The target is DNA polymerase/3'-5' exonuclease PolX from Verrucomicrobiota, possibly a single domain of it.

Target sequence: MMEKNDIASVLDEIATFMELTGENPFKIRAYSAGARILENMTEDLGEVIASGKLADIPGLGEALVDKITTLRRDGVLPFHQKLKASIPAGLLEVMQIPGSARRRSARSGRSSPSRISRN

Starting antibody Fv, numbered sequentially along each chain: VH: QVQLVESGPEMRKPGESLKISCKTSGYSSDDNIVAWVRQLPGKGLQWMGIIDASLGNIRYHPSVQGHVTMSTDSSLTTAYLQWSSLKASDTGIYYCARPSSKPRGGLFLGSWGQGTLVTVSS VL: DIQLTQSPDSLAVSLGERATINCKSSQSLFDSRTGKNSLAWYQHKSGQPPKLLFFWASTRASGVSDRFSGSGSGTDFTLTIDNLQAEDVALYYCQHQTDDYANFGQGTKLEIK

A model of the two together, with the target as the first chain:
């Protein structure tokens, strides 16, 4: 079972991949906010899921709850894997450089300014 | 093709409740974002808020926060805008709208409903 | 809170001439995440819903005539209509958005002189 902070890291990675592919910022923010919610949670995630209370948390809609539950159960999320496969391999490699964080270098393959190096 | 069909015109008195609807079709169930924009007499367009119920994101403009509620049905095909207590100043035309197709459109509203006239008078 | 001020409030332009509408924001609309300015233009004709003309300040929406152009950056933006046609009579609005909310400018009424 994937632990809470690893799930949060996957949600952040989804937000980063969505930014790289030009997804709308409202969706991107939902994933980033979900990651912060998990990181700040003091309750045991397994118990919160089992009790059905994860959906009661403000900021976690049904689709996001389903993704968190899938990651907890399976340790992998098809949506995440499909999204990762859509990122050009060279750009993905640049993102994994230590100290360049997944938010800083993501934009080098587009006509937009080099925003990625700042995120 | 994306279509947004709003419910018909409404007449109400101040203090009454109202729920208007916007039925959406022609887009992926994964992308269920709806915004509401109104035009009040003599006051151009006013952005009211945006909802993506599947992700749990709702944002209201401060000018309508606490006065209106945005929601969707369980199938995520119908968006609602509702008041628990209408004011005469709510009289106007209410549009639902959707962002342009991803990834290039952001939250800019490329598809619009036909508008719902809401009249609130004594 | 970001406020948008359009100028002029109304203008009359002869058929075939150029109309220019300005939009000034109280804060920069440059979005460092996208490298673009978060501003749109809409046309609103009586009895119809608004129509998106431009987004990201200068990107033309589908179905918008090449007589229209959007330009500007930071706090100053311009919508230009060349070779003005009768069907261009409308209200025109600029709009910004953030992650949390959006505002429209007050609108500019365009008429044929």
């Amino acid at each position: 079972m994937m632990e809470k902070n690893d799930i949060a890291s996957v949600l952040d990675e989804i937000a980063t991949f969505m930014e790289l592919t030009g997804e709308n910022p409202f969706k991107i923010r939902a994933y980033s906010a979900g990651a912060r919610i998990l990181e700040n949670m003091t309750e045991d995630l397994g118990e919160v899921i089992a009790s059905g209370k994860l959906a009661d948390i403000p900021g976690l809609g049904e689709a996001l709850v389903d993704k968190i539950t899938t990651l907890r159960r399976d340790g992998v999320l098809p949506f995440h894997q499909k999204l990762k496969a859509s990122i050009p391999a060279g750009l993905l490699e640049v993102m994994q450089i230590p100290g360049s964080a997944r938010r800083r270098s993501a934009r080098s393959g587009r006509s937009s300014p080099s925003r990625i190096s700042r995120n | 093709q994306v279509q947004l069909v709003e419910s018909g015109p409404e007449m109400r008195k101040p203090g009454e409740s109202l729920k208007i609807s916007c039925k959406t079709s022609g887009y992926s169930s994964d992308d269920n974002i709806v915004a509401w924009v109104r035009q009040l007499p003599g006051k151009g367009l006013q952005w009211m808020g945006i909802i993506d119920a599947s992700l749990g994101n709702i944002r209201y403009h401060p000018s309508v926060q606490g006065h209106v509620t945005m929601s969707t049905d369980s199938s995520l095909t119908t968006a609602y805008l509702q008041w628990s207590s209408l004011k005469a100043s709510d009289t106007g035309i209410y549009y639902c709208a959707r962002p342009s197709s991803k990834p290039r459109g952001g939250l800019f509203l490329g598809s619009w409903g036909q508008g719902t006239l809401v009249t609130v008078s004594s | 809170d970001i406020q948008l001020t359009q100028s002029p409030d109304s203008l009359a332009v002869s058929l075939g001439e150029r109309a220019t509408i300005n939009c000034k924001s109280s804060q920069s609309l440059f979005d460092s995440r996208t490298g673009k300015n978060s501003l749109a233009w809409y046309q609103h004709k009586s009895g119809q819903p608004p129509k998106l003309l431009f987004f990201w300040a200068s990107t033309r929406a589908s179905g918008v005539s090449d007589r229209f152009s959007g330009s500007g950056s930071g706090t100053d933006f311009t919508l230009t209509i060349d070779n003005l046609q009768a069907e261009d009579v409308a209200l025109y609005y600029c709009q910004h958005q953030t992650d949390d909310y959006a505002n429209f400018g007050q609108g500019t009424k365009l008429e044929i002189k």

All structures and effects on binding are computed predictions, and none has been tested experimentally.

## Round 1: CDR-H3 and CDR-L1

Heavy-chain L107G + light-chain S32P is strongly favored by the calculation and becomes the working design. Leu107 lay against target Asn24, Pro25 and Phe26, whereas glycine only grazes Gly22, Asn24 and Pro25. Neither residue at light-chain 32 holds a contact.

The antibody resettles. Target Phe26 trades heavy-chain Ile33, Asp52 and Asn57 for framework Trp47 as a packing partner, while heavy-chain Arg59 and Arg104 reach target Arg29 and Glu23. Removing leucine's bulk may permit this fit, though proline could also help by stiffening its loop.

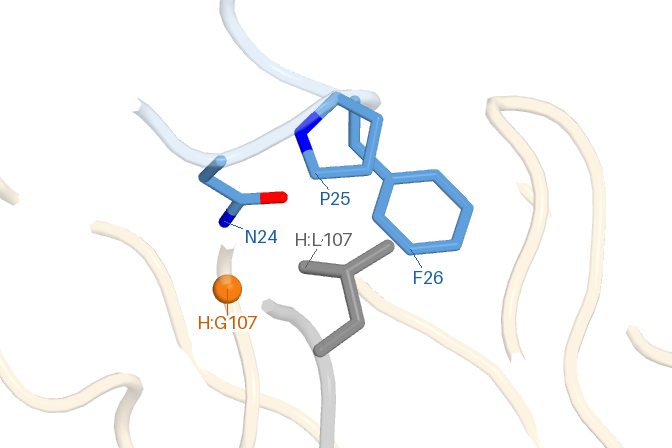
Heavy-chain L107G beside target Asn24, Pro25 and Phe26, with the old side chain gray, the new one orange and target residues blue. Throughout, dashed lines are the polar contacts of just the one model drawn; only those that persist from model to model count as bonds in the text.

## Round 2: CDR-H1, CDR-H3 and CDR-L3

The calculation is indifferent to heavy-chain I33W + R104Q + light-chain D99M, so the working design stays. Trp33 adds target Phe26 to isoleucine's contact with Lys27. Gln104 gives up a salt bridge to target Glu23. Met99 loses aspartate's salt bridge and hydrogen bond to target Arg29 but extends its packing to Glu19 and Ile28. Added nonpolar contact may offset the lost charge pairs.

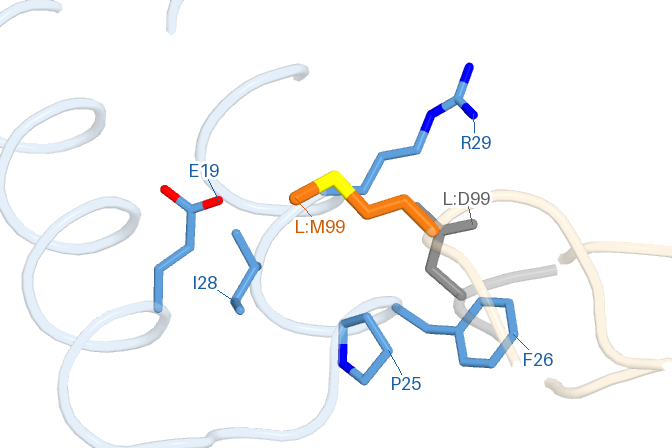
Light-chain D99M with target Glu19, Pro25, Phe26, Ile28 and Arg29.

## Round 3: CDR-H1 and CDR-H2

Heavy-chain D30Q + N57Q is neither favored nor disfavored and is not kept. Asp30 only brushed target Lys27, and glutamine finds no lasting partner. The longer Gln57 still touches target Ala30 but loses asparagine's hydrogen bond to the Phe26 backbone, suggesting that this bond is dispensable.

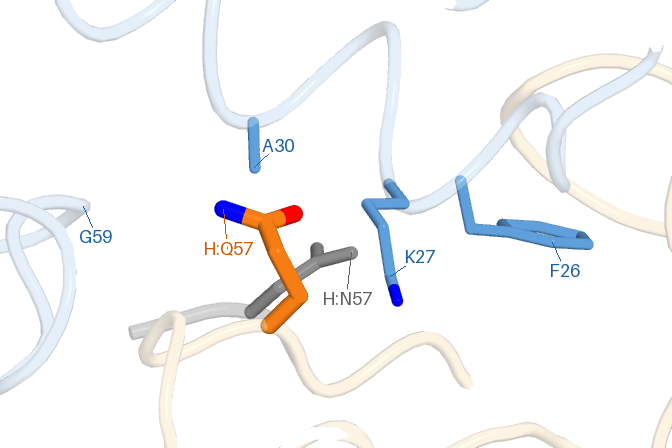
Heavy-chain N57Q with target Phe26, Lys27, Ala30 and Gly59.

## Round 4: CDR-H3 and CDR-L1

The calculation favors heavy-chain S100D + R104Q + light-chain D31W, and all three changes carry forward. Light-chain Asp31 sat near target Glu19, a like charge. Tryptophan removes that pairing and rests its broad ring against target Pro25 and Ile116. Heavy-chain position 100 has no stable contact either way, and Gln104 again forfeits the Glu23 salt bridge. Trp31 is the most plausible source of the gain, although it is not tested alone.

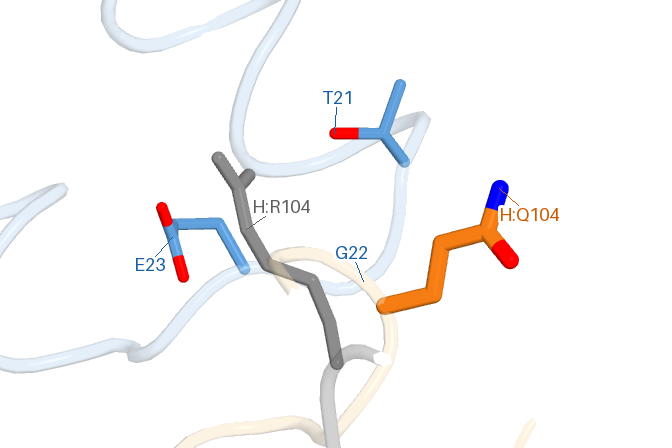
Heavy-chain R104Q with target Thr21, Gly22 and Glu23.

## Round 5: CDR-H2 and CDR-H3

Heavy-chain R59Y + G107D is strongly disfavored and is dropped. Tyr59 keeps arginine's contact with target Phe26 and replaces a like-charge approach to Arg29 with packing. Asp107 adds a backbone hydrogen bond to target Asn24 and presses against Asn24 and Pro25.

However, the antibody moves, breaking the backbone bond from heavy-chain Gly106 to target Gly22 and separating light-chain Thr34 from target Leu20. A side chain at 107 may displace the loop at a cost that outweighs the new contacts.

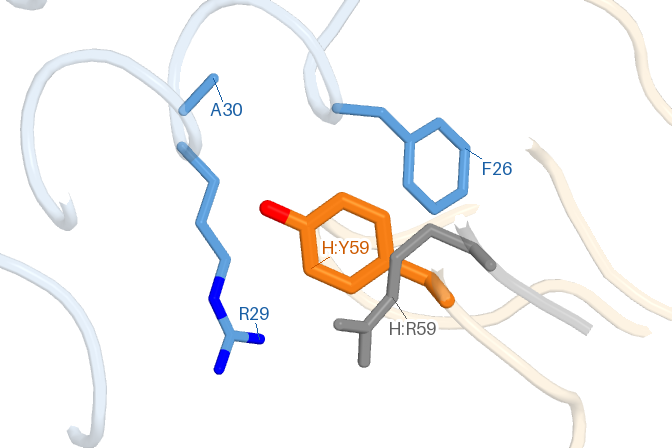
Heavy-chain R59Y with target Phe26, Arg29 and Ala30.

## Round 6: CDR-H2 and CDR-H3

With heavy-chain I50F + G106R, the calculation turns sharply against the design, and neither change is kept. Phe50 meets target Phe26, as isoleucine did. Arg106 forms a salt bridge with target Glu23 but loses glycine's backbone bond to Gly22. The binding geometry alters, bringing heavy-chain Ile33 and light-chain Gln97 to target Asn24 and taking light-chain Thr34 off Leu20. Either larger side chain could be crowding the interface.

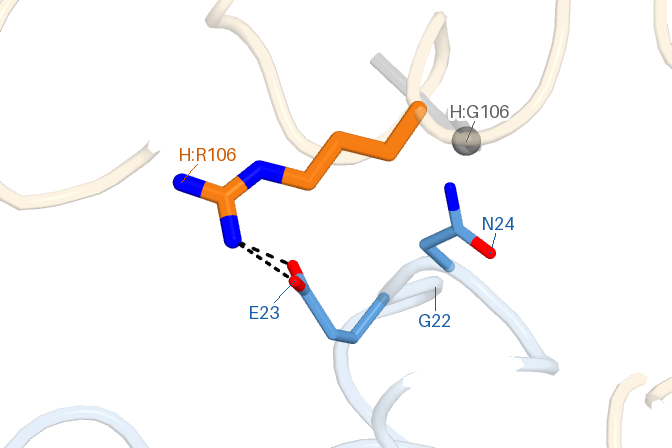
Heavy-chain G106R with target Gly22, Glu23 and Asn24.

## Round 7: CDR-H1 and CDR-H2

Heavy-chain D31E + I50F + L55V is also heavily disfavored, leaving the working design in place. Glu31 loses aspartate's salt bridge to target Lys27. The shorter Val55 exchanges target Lys27 for Leu64 while retaining Ala30, Tyr31 and the backbone bond to Gly61. Phe50 still touches target Phe26. The weakened hold on Lys27 may matter, as may the recurring Phe50.

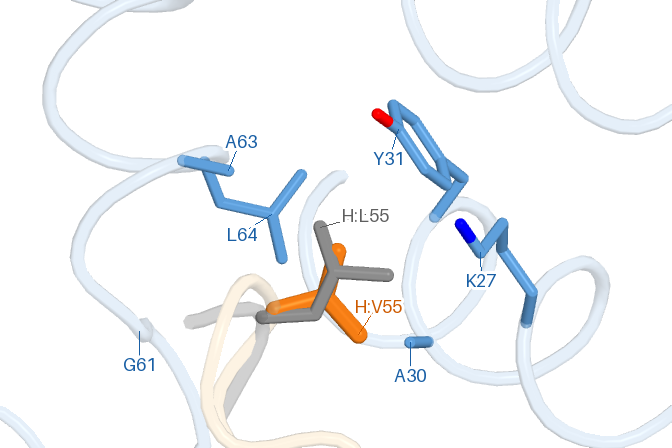
Heavy-chain L55V with target Lys27, Ala30, Tyr31, Gly61, Ala63 and Leu64.

## Round 8: CDR-H1 and CDR-H3

The calculation strongly disfavors heavy-chain D30R + G107L, and the pair is discarded. Asp30 had no regular partner, and Gly107 just skimmed target Asn24. The variant cannot be placed reliably on the target, so there are no new contacts to interpret. The result fits a preference for glycine at 107, but Arg30 may share the blame.

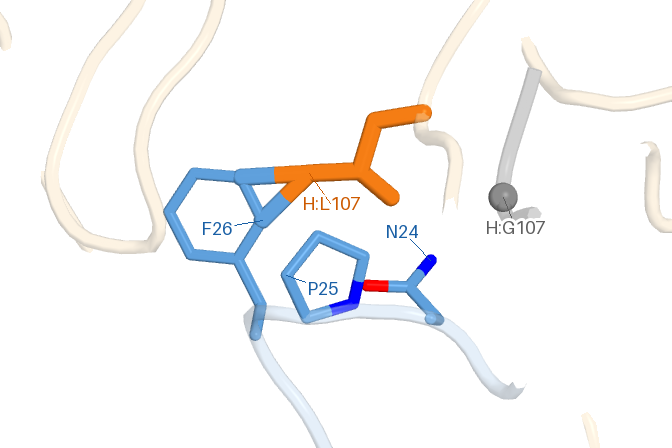
Heavy-chain G107L with target Asn24, Pro25 and Phe26.

## Round 9: CDR-L1 and CDR-L3

Light-chain F30V + T98N is favored by the calculation and joins the working design. Position 30 makes no consistent contact before or after. Thr98 lightly touched target Pro25 and Phe26, while Asn98 lies against Arg115. In the light chain, Trp31 gains target Ile28, and Arg33 takes over packing against Glu19 from Thr34. A subtle reseating of CDR-L1 may contribute, but the two changes cannot be credited separately.

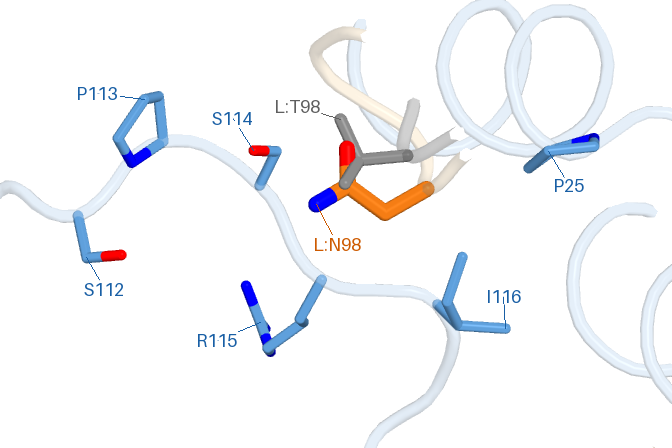
Light-chain T98N with target Pro25 and the stretch from Ser112 to Ile116.

## Round 10: CDR-H2 and CDR-L1

Heavy-chain L55R + light-chain T34S makes no appreciable difference to the calculation and is set aside. Arg55 preserves leucine's contacts with target Lys27, Ala30, Tyr31 and Leu64, and the backbone bond to Gly61. Its long aliphatic stem probably stands in for leucine, despite the positive charge near Lys27. Ser34, lacking threonine's methyl group, loosens the contact with target Leu20.

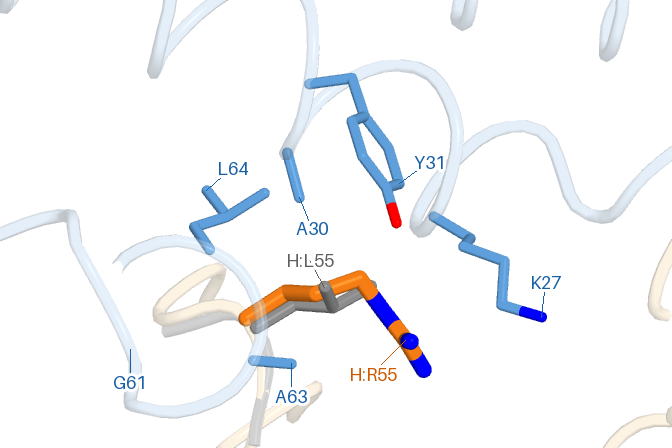
Heavy-chain L55R with target Lys27, Ala30, Tyr31, Gly61, Ala63 and Leu64.

## Round 11: CDR-H2 and CDR-H3

Heavy-chain G56V + G106N is disfavored by a wide margin and is not adopted. Val56 presses against target Gly59 and Gly61, which glycine only grazed, and Asn106 loses the backbone bond to target Gly22. The antibody repositions, and heavy-chain Leu55 loses its backbone bond to target Gly61. New links from heavy-chain Asp30 to target Lys67 and from Gly107 to Asn24 do not compensate. The glycines probably allow a close backbone approach that side chains obstruct.

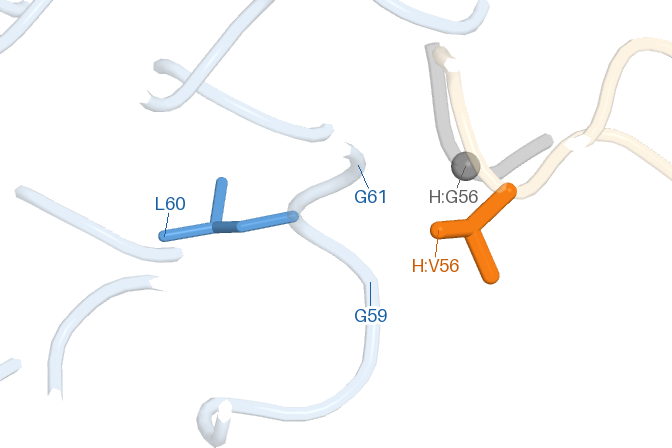
Heavy-chain G56V with target Gly59, Leu60 and Gly61.

## Round 12: CDR-L1 and CDR-L3

For light-chain W31S + R33K + D99L, the calculation shows no preference, and the working design stands. Ser31 gives up tryptophan's packing against target Glu19, Pro25 and Ile28. Lys33 keeps the Glu19 salt bridge but leaves Leu20. Leu99 loses aspartate's polar bonds to target Arg29, yet still touches Pro25 and Arg29 and adds Ile28 as the antibody adjusts its position. Leucine may be covering some of the surface that tryptophan vacates.

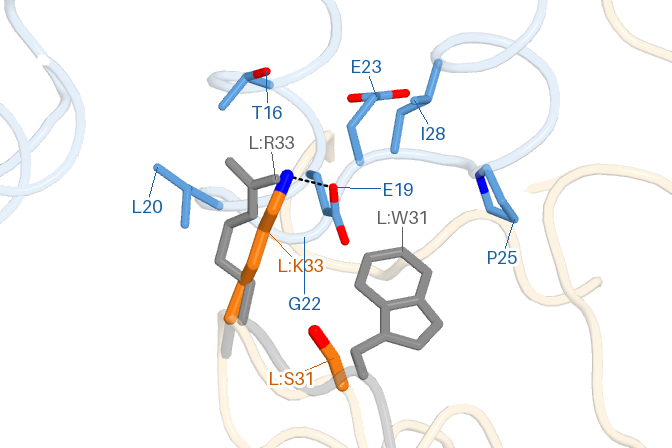
Light-chain R33K + W31S with target Glu19, Leu20, Pro25, Ile28 and nearby residues.

## Round 13: CDR-H3 and CDR-L3

Heavy-chain P103R + light-chain D99Q comes out level in the calculation and is not carried forward. Position 103 swaps a backbone hydrogen bond to target Glu23 for a salt bridge with the same residue. Gln99, like methionine and leucine earlier, trades the polar bonds to target Arg29 for added contact with Ile28. Both exchanges may be roughly even.

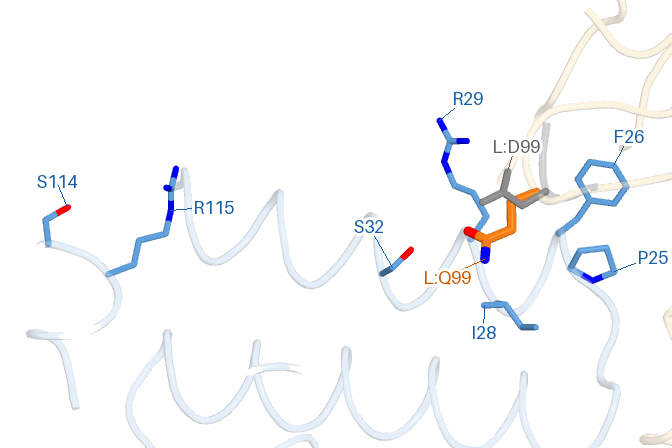
Light-chain D99Q with target Pro25, Phe26, Ile28, Arg29 and nearby residues.

## Round 14: CDR-H1 and CDR-H2

Heavy-chain D31R + I50F + L55F is strongly disfavored and is dropped. Arg31 loses aspartate's now marginal contact with target Lys27. Phe55 also leaves Lys27 and gains Ala63, keeping leucine's other contacts. Phe50 again touches target Phe26. Every variant containing Phe50 fares badly, hinting at a poor fit, although its contacts do not show why.

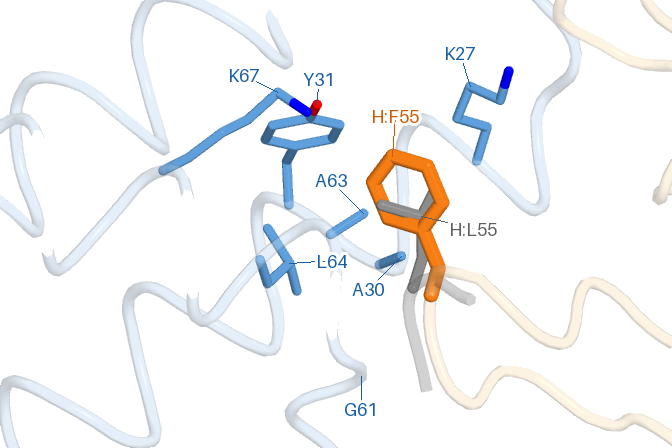
Heavy-chain L55F with target Lys27, Ala30, Tyr31, Gly61, Ala63, Leu64 and Lys67.

## What the predictions favor

The best design overall comes from round 9. It carries heavy-chain S100D + R104Q + L107G and light-chain F30V + D31W + S32P + T98N, has a confidently modeled interface, and is strongly favored over the start.

Final sequence: VH: QVQLVESGPEMRKPGESLKISCKTSGYSSDDNIVAWVRQLPGKGLQWMGIIDASLGNIRYHPSVQGHVTMSTDSSLTTAYLQWSSLKASDTGIYYCARPDSKPQGGGFLGSWGQGTLVTVSS VL: DIQLTQSPDSLAVSLGERATINCKSSQSLVWPRTGKNSLAWYQHKSGQPPKLLFFWASTRASGVSDRFSGSGSGTDFTLTIDNLQAEDVALYYCQHQNDDYANFGQGTKLEIK

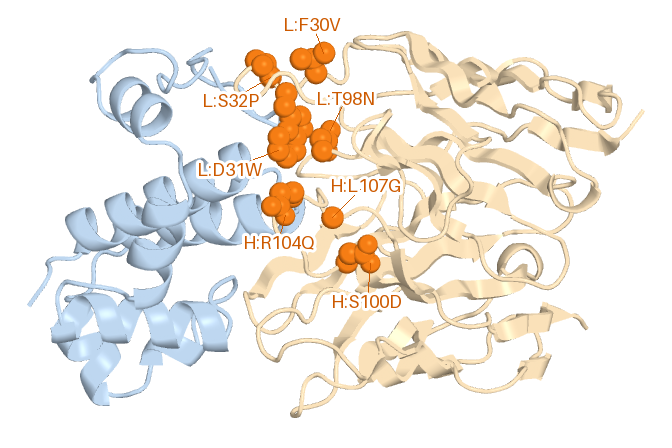
The final complex, with the target pale blue, the antibody pale orange and side chains that differ from the start as orange spheres.

The predictions favor nonpolar cover for the target's helical patch at Pro25 to Tyr31. Heavy-chain Trp47 and Ile50 meet Phe26, and light-chain Trp31 covers Pro25 and Ile28. Heavy-chain 55 appears to suit a long, flexible side chain that reaches Lys27 as well as Ala30, Tyr31 and Leu64.

Against the target's loops, they favor close backbone pairing: heavy-chain Ser54 and Leu55 with Gly61 to Ala63, and Pro103 and Gly106 with Glu23 and Gly22. Glycine is the preferred choice at heavy-chain 56, 106 and 107.

Charge pairs appear more negotiable. Arginine or lysine at light-chain 33 pairs with target Glu19. Light-chain Asp99 and Asp100 pair with Arg29, though uncharged residues that reach Ile28 are tolerated at 99.

The features to avoid, each inferred from combined changes, are side chains at those three glycines, phenylalanine at heavy-chain 50, valine or phenylalanine at heavy-chain 55, and an acidic residue facing target Glu19.